Side-chain swaps in an antibody Fv against a helix-turn-helix protein

The starting design was an antibody Fv modelled against a DNA-binding helix-turn-helix protein from Acetobacteraceae. It sat with CDR-H3 along a target strand, CDR-H2 against a helix, and the VL loops near the target's C-terminal end.

Target sequence: MLMTASQCRMARAALGLTLRELAAVAGISVNTLSRLESDGNVTSRTLVKVQGILAEKGAVFRRDGSVGVVN

Starting design: VH: EVQLVESGAEVKKPGSSVKVSCMASGGDFSDNAFSWVRQAPGQGLEWMGGIIPIFGRTNYAQKFQGRVTITADASTSTVYMELSSLRSEDTAVYYCARVGDKEEVYTLLGAMDVWGQGTTVTVSS VL: QSALTQPASLSGSPGQSITISCSGSSSDIGSGRYLSWYQQHPGKAPKLIIYDVSKRPSGVSDRLSGSKSGTTASLTISGLQAEDEADYYCSSQESKNNTVFGGGTKLTVL

Folding the sequences together gives this model.
């Protein structure tokens, strides 16, 4: 279940990451990450990569669309 | 309903490697995470590590870091666990388990709600 | 030392209630919600009986209940029956991404 643009914004905020910080870790441009968080208009490969990074940092994606954080 | 079927029993010599397979059926493989848990004779359960196949992400217990490799093949819905440099204390039943509850996806911290039947690996000279 | 400590064995009589403890730390049991319990009969794979501290999967008897207080989790089995004789394991997070089991408790009914 791939994350939505909204879930990406929630996960990034919950982890205390700026767009610049997350884009740097993901190896993508800030513009690409901004587009992901606006309408999700990125490749599935980019979406999977960013979601995997957020999950590794402790973001939890729920079937109801909510996002949590594990400390 | 998801079912996990593991490969058959193995007898190995010290210093060799073993690769156990776990085929998942009856569910969406790419939505799941999987763990490997072992149990030596008369002993408790021991978490070895797990994988989130969609992310290609693995995590291993410190004790097994460097000796265990967990992989997945989405085309066959199969998870593998390979343990190298086998010793007699690696004699155990090796279980695969699906990780995830009805509320959360893509986490190795969730409950193990479906278990394979276990694969006996015997390490003897 | 193991991150999760359980008594090695407990016993009870049919019809009684028994509580199995699982003691950890503030970083696993104290703060986390990823607390589960497994029942294992001889020669069989473990079976999930409690998840998320206190939730029962469908098909698990309401005689089994889970709770936690501070850094200790508890599994309570009321109205003990012969089929409750098994090994019981708690499980919790060890770190942000890793899981750990308790040492297990052998429950004898009689």
């Amino acid at each position: 279940m791939l994350m939505t643009a909204s879930q990406c914004r929630m996960a990034r905020a919950a982890l205390g990451l700026t767009l610049r910080e997350l884009a740097a870790v993901a190896g993508i441009s800030v513009n690409t990450l901004s587009r992901l968080e606006s309408d999700g208009n990125v490749t599935s490969r980019t979406l999977v990569k960013v979601q995997g990074i957020l999950a590794e940092k402790g973001a939890v994606f729920r079937r109801d669309g909510s996002v949590g954080v594990v400390n | 309903e998801v079912q996990l079927v593991e490969s058959g029993a193995e007898v190995k010599k010290p210093g060799s490697s073993v690769k156990v397979s776990c085929m998942a059926s009856g569910g969406d493989f790419s939505d799941n995470a999987f763990s490997w848990v072992r149990q030596a004779p008369g002993q408790g359960l021991e978490w070895m590590g797990g994988i989130i196949p969609i992310f290609g992400r693995t995590n291993y217990a410190q004790k097994f870091q460097g000796r265990v490799t967990i992989t997945a093949d989405a085309s066959t819905s199969t998870v593998y666990m390979e343990l190298s440099s086998l010793r007699s204390e690696d004699t155990a039943v090796y279980y695969c388990a699906r990780v995830g509850d009805k509320e959360e996806v893509y986490t190795l911290l969730g409950a193990m709600d479906v278990w394979g039947q276990g694969t006996t690996v015997t390490v003897s000279s | 030392q193991s991150a999760l400590t359980q008594p090695a064995s407990l016993s009870g009589s049919p019809g009684q209630s028994i509580t199995i403890s699982c003691s950890g730390s503030s970083s696993d049991i104290g703060s986390g919600r990823y607390l589960s319990w497994y029942q294992q009969h001889p020669g069989k794979a473990p079976k999930l009986i409690i998840y998320d501290v206190s939730k029962r999967p469908s098909g698990v008897s309401d005689r089994l209940s889970g709770s936690k207080s501070g850094t200790t989790a508890s599994l309570t089995i009321s109205g003990l029956q012969a089929e409750d004789e098994a090994d019981y394991y708690c499980s919790s997070q060890e770190s942000k991404n890793n899981t750990v089991f308790g040492g297990g408790t052998k429950l004898t009914v009689l």

Residues are numbered sequentially along each chain. VH E103 and V105 paired their backbones with target R63 and F61, while VH E104 formed a salt bridge with target R62. VH I54 and F55 rested on the helix around target V48, and VH L109, VL Y34 and VL K96 gathered around target V70. The structures, and every judgement of whether a swap strengthened, weakened or preserved binding, were computed rather than measured.

Adding VH D101S, VH V105F and VL Y34F to the binder was predicted to make binding much weaker. Beforehand, VH D101 had only grazed target R63, VH V105 had lain against target F61 and R63, and VL Y34 had touched target V70. The variant could not be placed reliably on the target. A bulky ring in place of valine may have disturbed the strand pairing, but the three swaps were not separated.

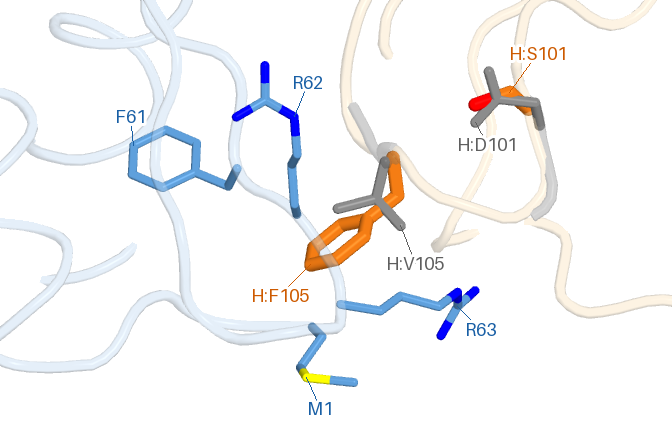
VH V105F and D101S beside target M1, F61, R62 and R63, with old side chains in gray, new ones in orange and target residues in blue. Dashes in these pictures mark polar contacts in a single prediction; the text goes by what most predictions agree on, which may be fewer bonds.

The modelled interface after VH S30N was plausibly far less stable than that of the starting design. This CDR-H1 serine had no consistent contact with the target, yet the asparagine variant had no dependable binding position. The contacts did not explain the loss.

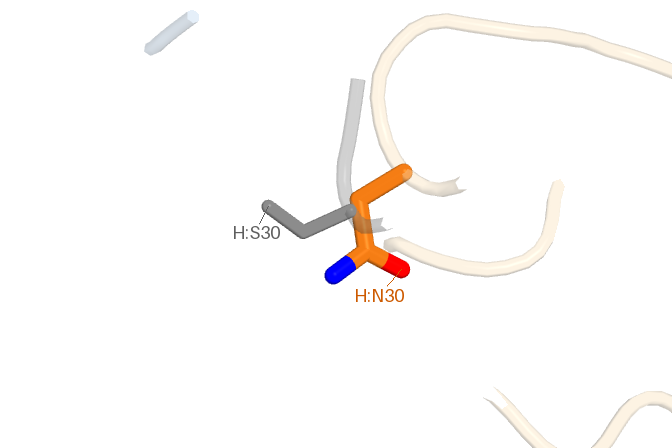
VH S30N, with no target residue near enough to be drawn.

Predicted binding with VH Y106E worsened sharply. The CDR-H3 tyrosine had lain against target M1 and hydrogen-bonded to its backbone, and with glutamate no convincing complex emerged. A shorter, charged side chain probably could not replace the broad surface that an aromatic ring offers a methionine.

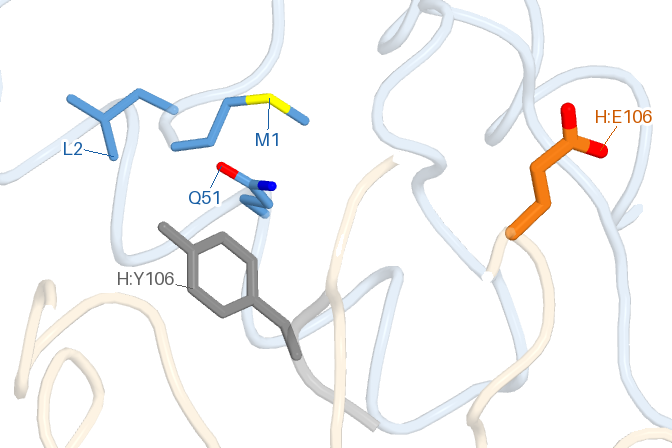
VH Y106E, laid onto the earlier design's pose, with target M1, L2 and Q51.

The variant with VH L109E was computed to bind far more loosely than the best design so far. The leucine, in CDR-H3, had nestled against target V70, whereas the variant's placement was uncertain. Glutamate changed both shape and polarity, and a carboxylate is costly to strip of water, so it was presumably a poor neighbour for valine.

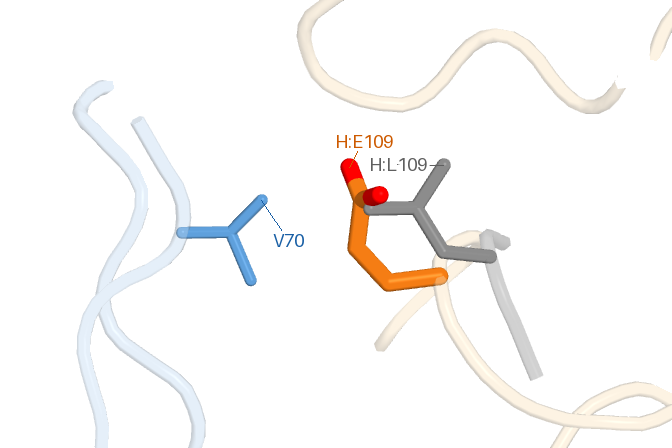
VH L109E next to target V70.

Compared with the best design so far, the binder carrying VH I54L, D101F and V105L showed a loss of predicted affinity. The original residues had met target V48, the edge of R63, and the F61 and R63 pair, respectively. No trustworthy pose remained from which to read new contacts. All three replacements were hydrophobic, which suggests that nonpolar character alone was not enough, though no single swap could be blamed.

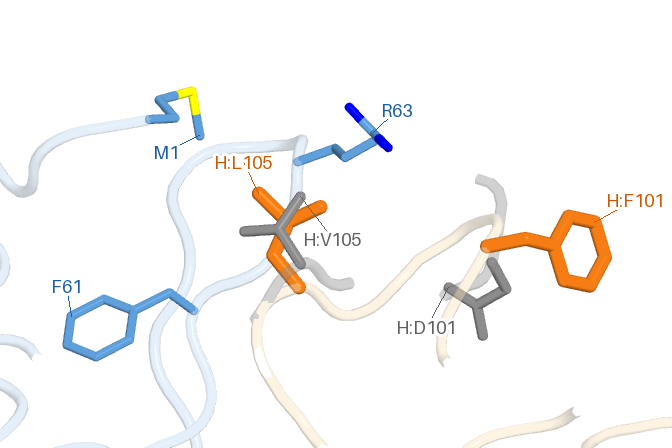
VH V105L and D101F with target M1, F61 and R63.

Adding VL N97H was expected to make binding much tighter. The CDR-L3 asparagine had merely brushed target A55 and E56 near the end of the helix. Histidine settled against target E56 and hydrogen-bonded to its backbone, although neighbouring VL K96 lost its contact with target G58. The imidazole ring probably helped by combining a little more reach, a flat packing face and a hydrogen-bonding nitrogen. This variant became the best design so far, and the swap was carried forward.

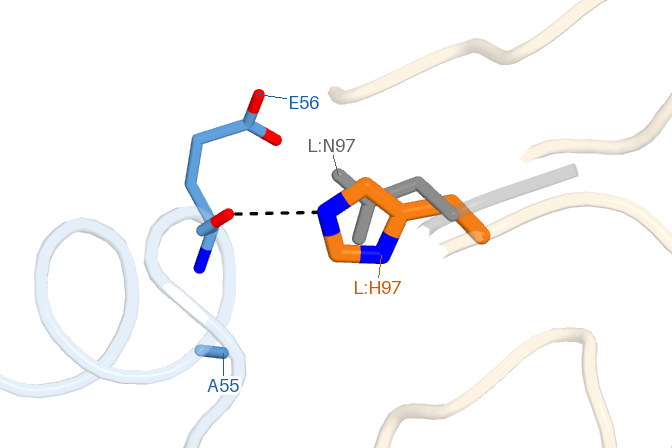
VL N97H beside target A55 and E56.

After VL Y34F, P57A and Q93R, the modelled interface was plausibly more stable. In CDR-L1, phenylalanine kept the tyrosine's contact with target V70 and added target V60, a pair of valines that may suit a ring without a hydroxyl. In CDR-L3, glutamine had scarcely reached target V70 and N71, whereas the longer arginine lay along V70 and hydrogen-bonded to the backbone of N71. VL position 57, in CDR-L2, made no lasting contact before or after.

Elsewhere, VL R33 no longer sat near the like charge of target R62, and VL K96 regained target G58 while losing its hydrogen bond to the backbone of target K57. The gain could not be assigned to one swap, and all three joined VL N97H in the best design so far.

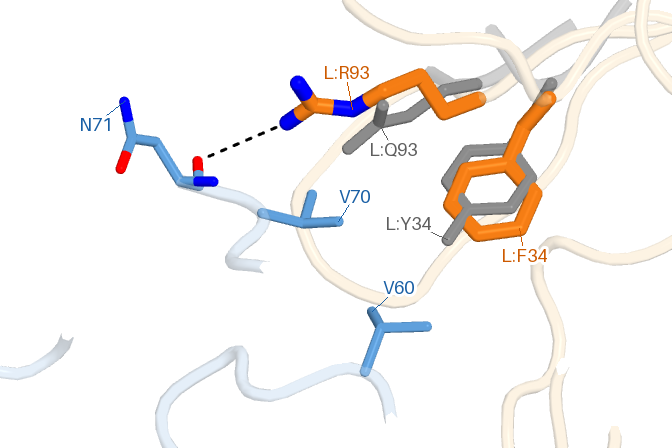
VL Y34F and Q93R with target V60, V70 and N71.

Computed binding with VH D101E, V105I and L109F worsened greatly. In the best design so far, VH D101 now engaged target R63 through packing, a salt bridge and a backbone hydrogen bond. Glutamate kept both polar links but lost the packing. VH I105 retained the valine's contacts with target M1, F61 and R63, and VH F109 still touched target V70. Meanwhile, VL R33 was again near target R62, and VL K96 traded its contact with target G58 for the hydrogen bond to target K57. Each swap added bulk, so crowding may have shifted the fit.

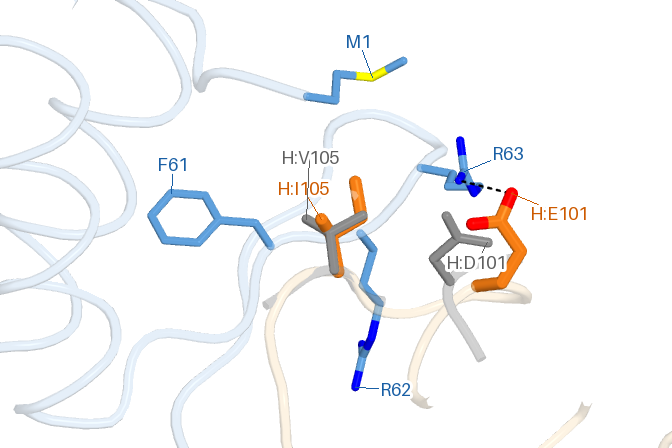
VH V105I and D101E with target M1, F61, R62 and R63.

With VH R57G, the binder was predicted to hold the target much more loosely than the best design so far did. The CDR-H2 arginine had formed a salt bridge with target E56, and glycine made no sustained contact. Losing that charge pair is the simplest explanation, although glycine may also have made the loop more flexible.

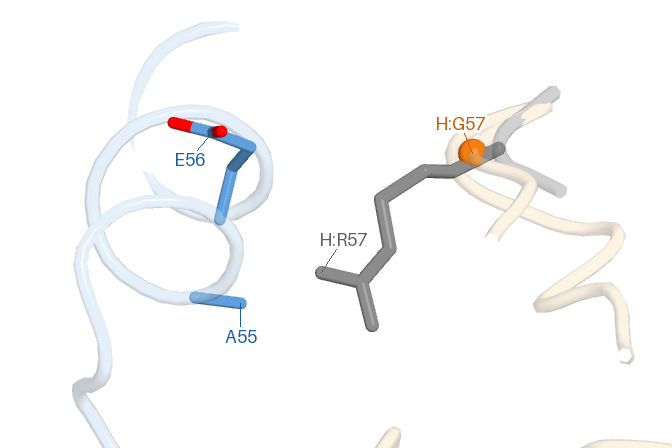
VH R57G beside target A55 and E56.

Relative to the best design so far, the binder carrying VL R93W showed a large loss of computed affinity. Arginine had packed against target V70 and hydrogen-bonded to the backbone of target N71, while tryptophan left the complex without a well-defined arrangement. A wide, rigid ring probably could not follow the path of a slender, flexible side chain.

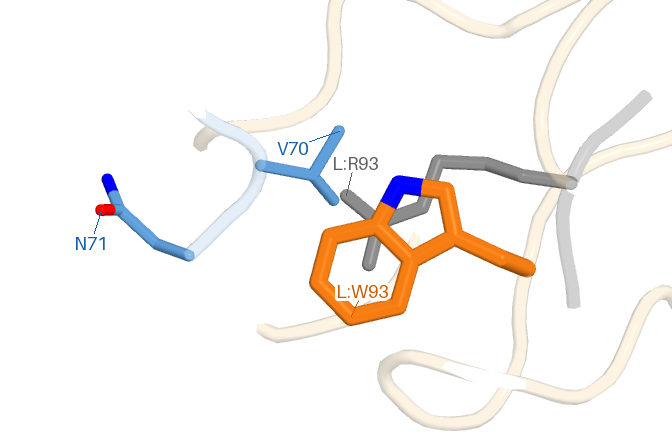
VL R93W next to target V70 and N71.

Adding VH D31S, VH K102L and VL K96H was predicted to weaken binding greatly. In CDR-H1, serine gave up the aspartate's hydrogen bond to the backbone of target M1 and only skimmed target R63. VH position 102 hardly met target R63 as either lysine or leucine. VL K96 had spanned target K57, G58, V70 and N71, but histidine reached only the last two, adding a hydrogen bond to the backbone of V70.

VL R33 also pressed against the like-charged target R62, and VH V105 lost touch with target M1. A poorer hold on the target's N-terminus, shorter reach from CDR-L3 and charge repulsion could each have contributed.

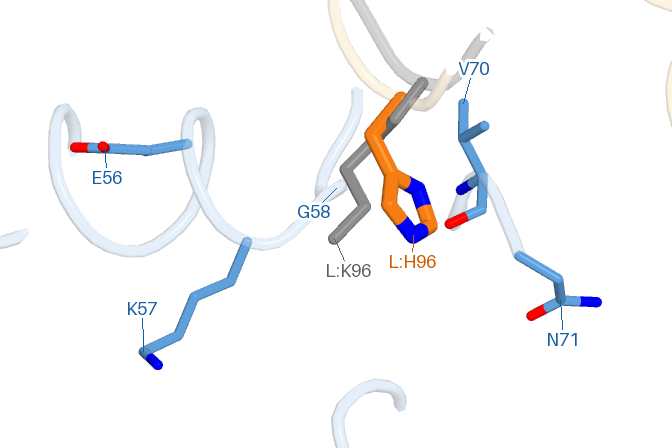
VL K96H with target E56, K57, G58, V70 and N71.

The computed interface after VH I54Q, D101G and Y106V was plausibly much less stable. These swaps replaced a nonpolar partner of target V48, the salt-bridge partner of target R63, and a ring that by now lay against both target M1 and Q51. No reliable pose was found. With three parts of the interface altered together, their shares of the loss remained unknown.

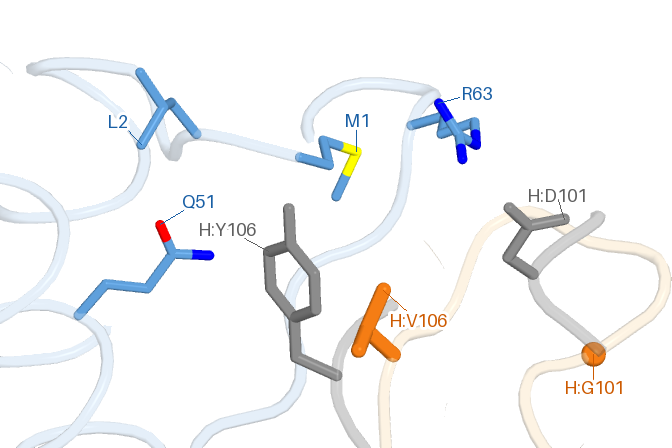
VH Y106V and D101G with target M1, L2, Q51 and R63.

Modelled binding with VH L109M fell steeply. Methionine still touched target V70, as leucine had, but VL R93 no longer packed on that valine, nor VH E104 on target R62. VL K96 recovered its hydrogen bond to the backbone of target K57. Since both side chains are nonpolar and similar in size, the result suggests that leucine's branched shape helped to seat the surrounding contacts.

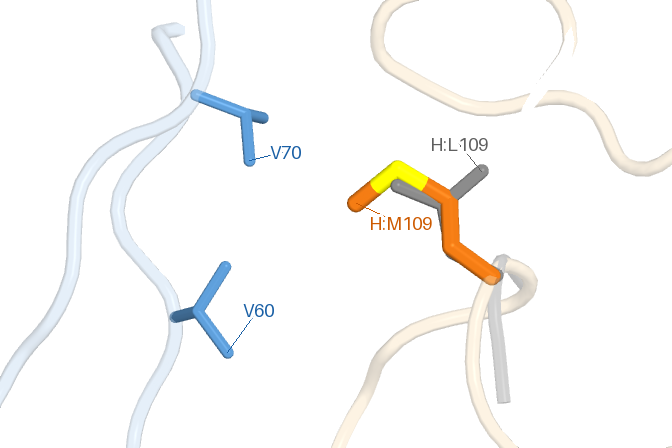
VH L109M beside target V60 and V70.

The variant with VH F55Y was predicted to bind about as tightly as the best design so far. Phenylalanine had covered target V48, Q51 and G52 on the helix. Tyrosine covered target Q51, G52 and A55 and hydrogen-bonded to Q51, while VH Y106 lost its packing on target Q51 and VL R93 its packing on target V70. Gains and losses apparently cancelled, and the swap was not carried forward.

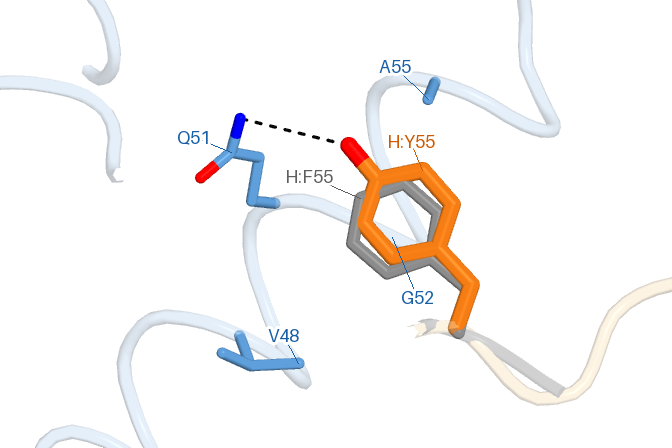
VH F55Y with target V48, Q51, G52 and A55.

Against the best design so far, the binder carrying VH L109F alone showed a large drop in predicted affinity. The ring kept the leucine's contact with target V70, but VH D101 lost its salt bridge with target R63, and VL R33 came close to target R62. The larger side chain may have pushed the partners out of alignment. Taken with the glutamate and methionine variants, this pointed to a site that selects for shape as well as hydrophobicity.

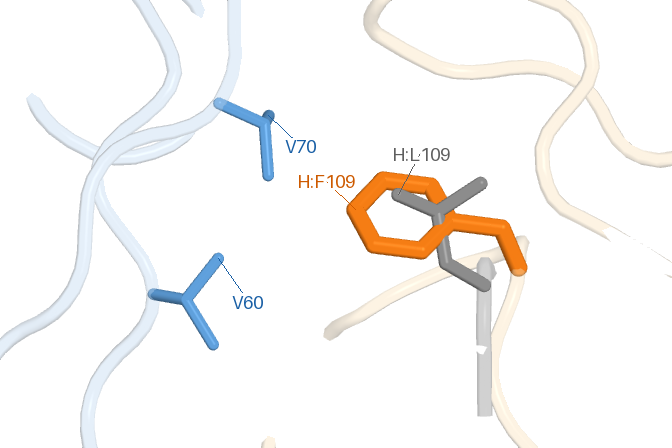
VH L109F beside target V60 and V70.

The best design overall carried VL Y34F, P57A, Q93R and N97H, with VH unchanged. It was predicted to bind far better than the starting design, and its interface was modelled with confidence.

Final design: VH: EVQLVESGAEVKKPGSSVKVSCMASGGDFSDNAFSWVRQAPGQGLEWMGGIIPIFGRTNYAQKFQGRVTITADASTSTVYMELSSLRSEDTAVYYCARVGDKEEVYTLLGAMDVWGQGTTVTVSS VL: QSALTQPASLSGSPGQSITISCSGSSSDIGSGRFLSWYQQHPGKAPKLIIYDVSKRASGVSDRLSGSKSGTTASLTISGLQAEDEADYYCSSRESKHNTVFGGGTKLTVL

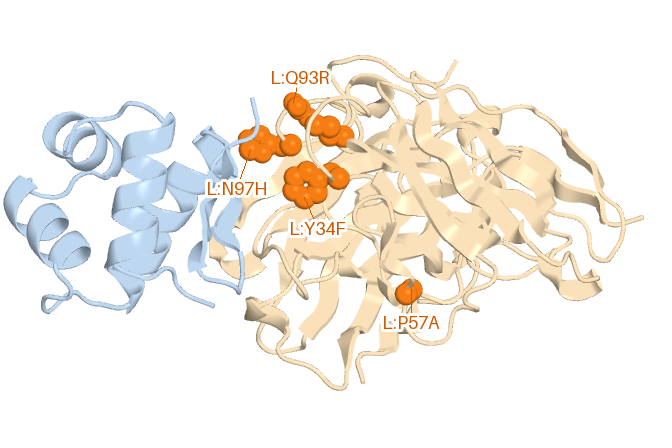
The whole final complex, with the target in pale blue, the binder in pale orange and the side chains that differ from the start as orange spheres.

Against this target, the predictions favored a CDR-H3 that pairs its backbone with the target strand from F61 to R63, with acidic side chains at VH D101 and E104 to meet target R63 and R62. They also favored an aromatic VH Y106 against target M1, and leucine in particular at VH 109 against target V70. Valine remained at VH 105, as did the VH D31 hydrogen bond to target M1, though these positions and VH D101 were only varied alongside others. Along the helix, the preferred partners were a positive VH R57 for target E56 and an aromatic ring, phenylalanine or tyrosine, at VH 55 beside the nonpolar VH I54.

The predicted gains came from VL. The clearest was a histidine at VL 97 that reached the backbone of target E56. VL F34 and R93, favored as part of a group, supplied a nonpolar ring for target V60 and V70 and a long hydrogen-bond donor for target N71. The predictions argued against acidic replacements at VH 106 and 109, methionine or phenylalanine at VH 109, tryptophan at VL 93, glycine at VH 57 and, for reasons the contacts did not reveal, asparagine at VH 30.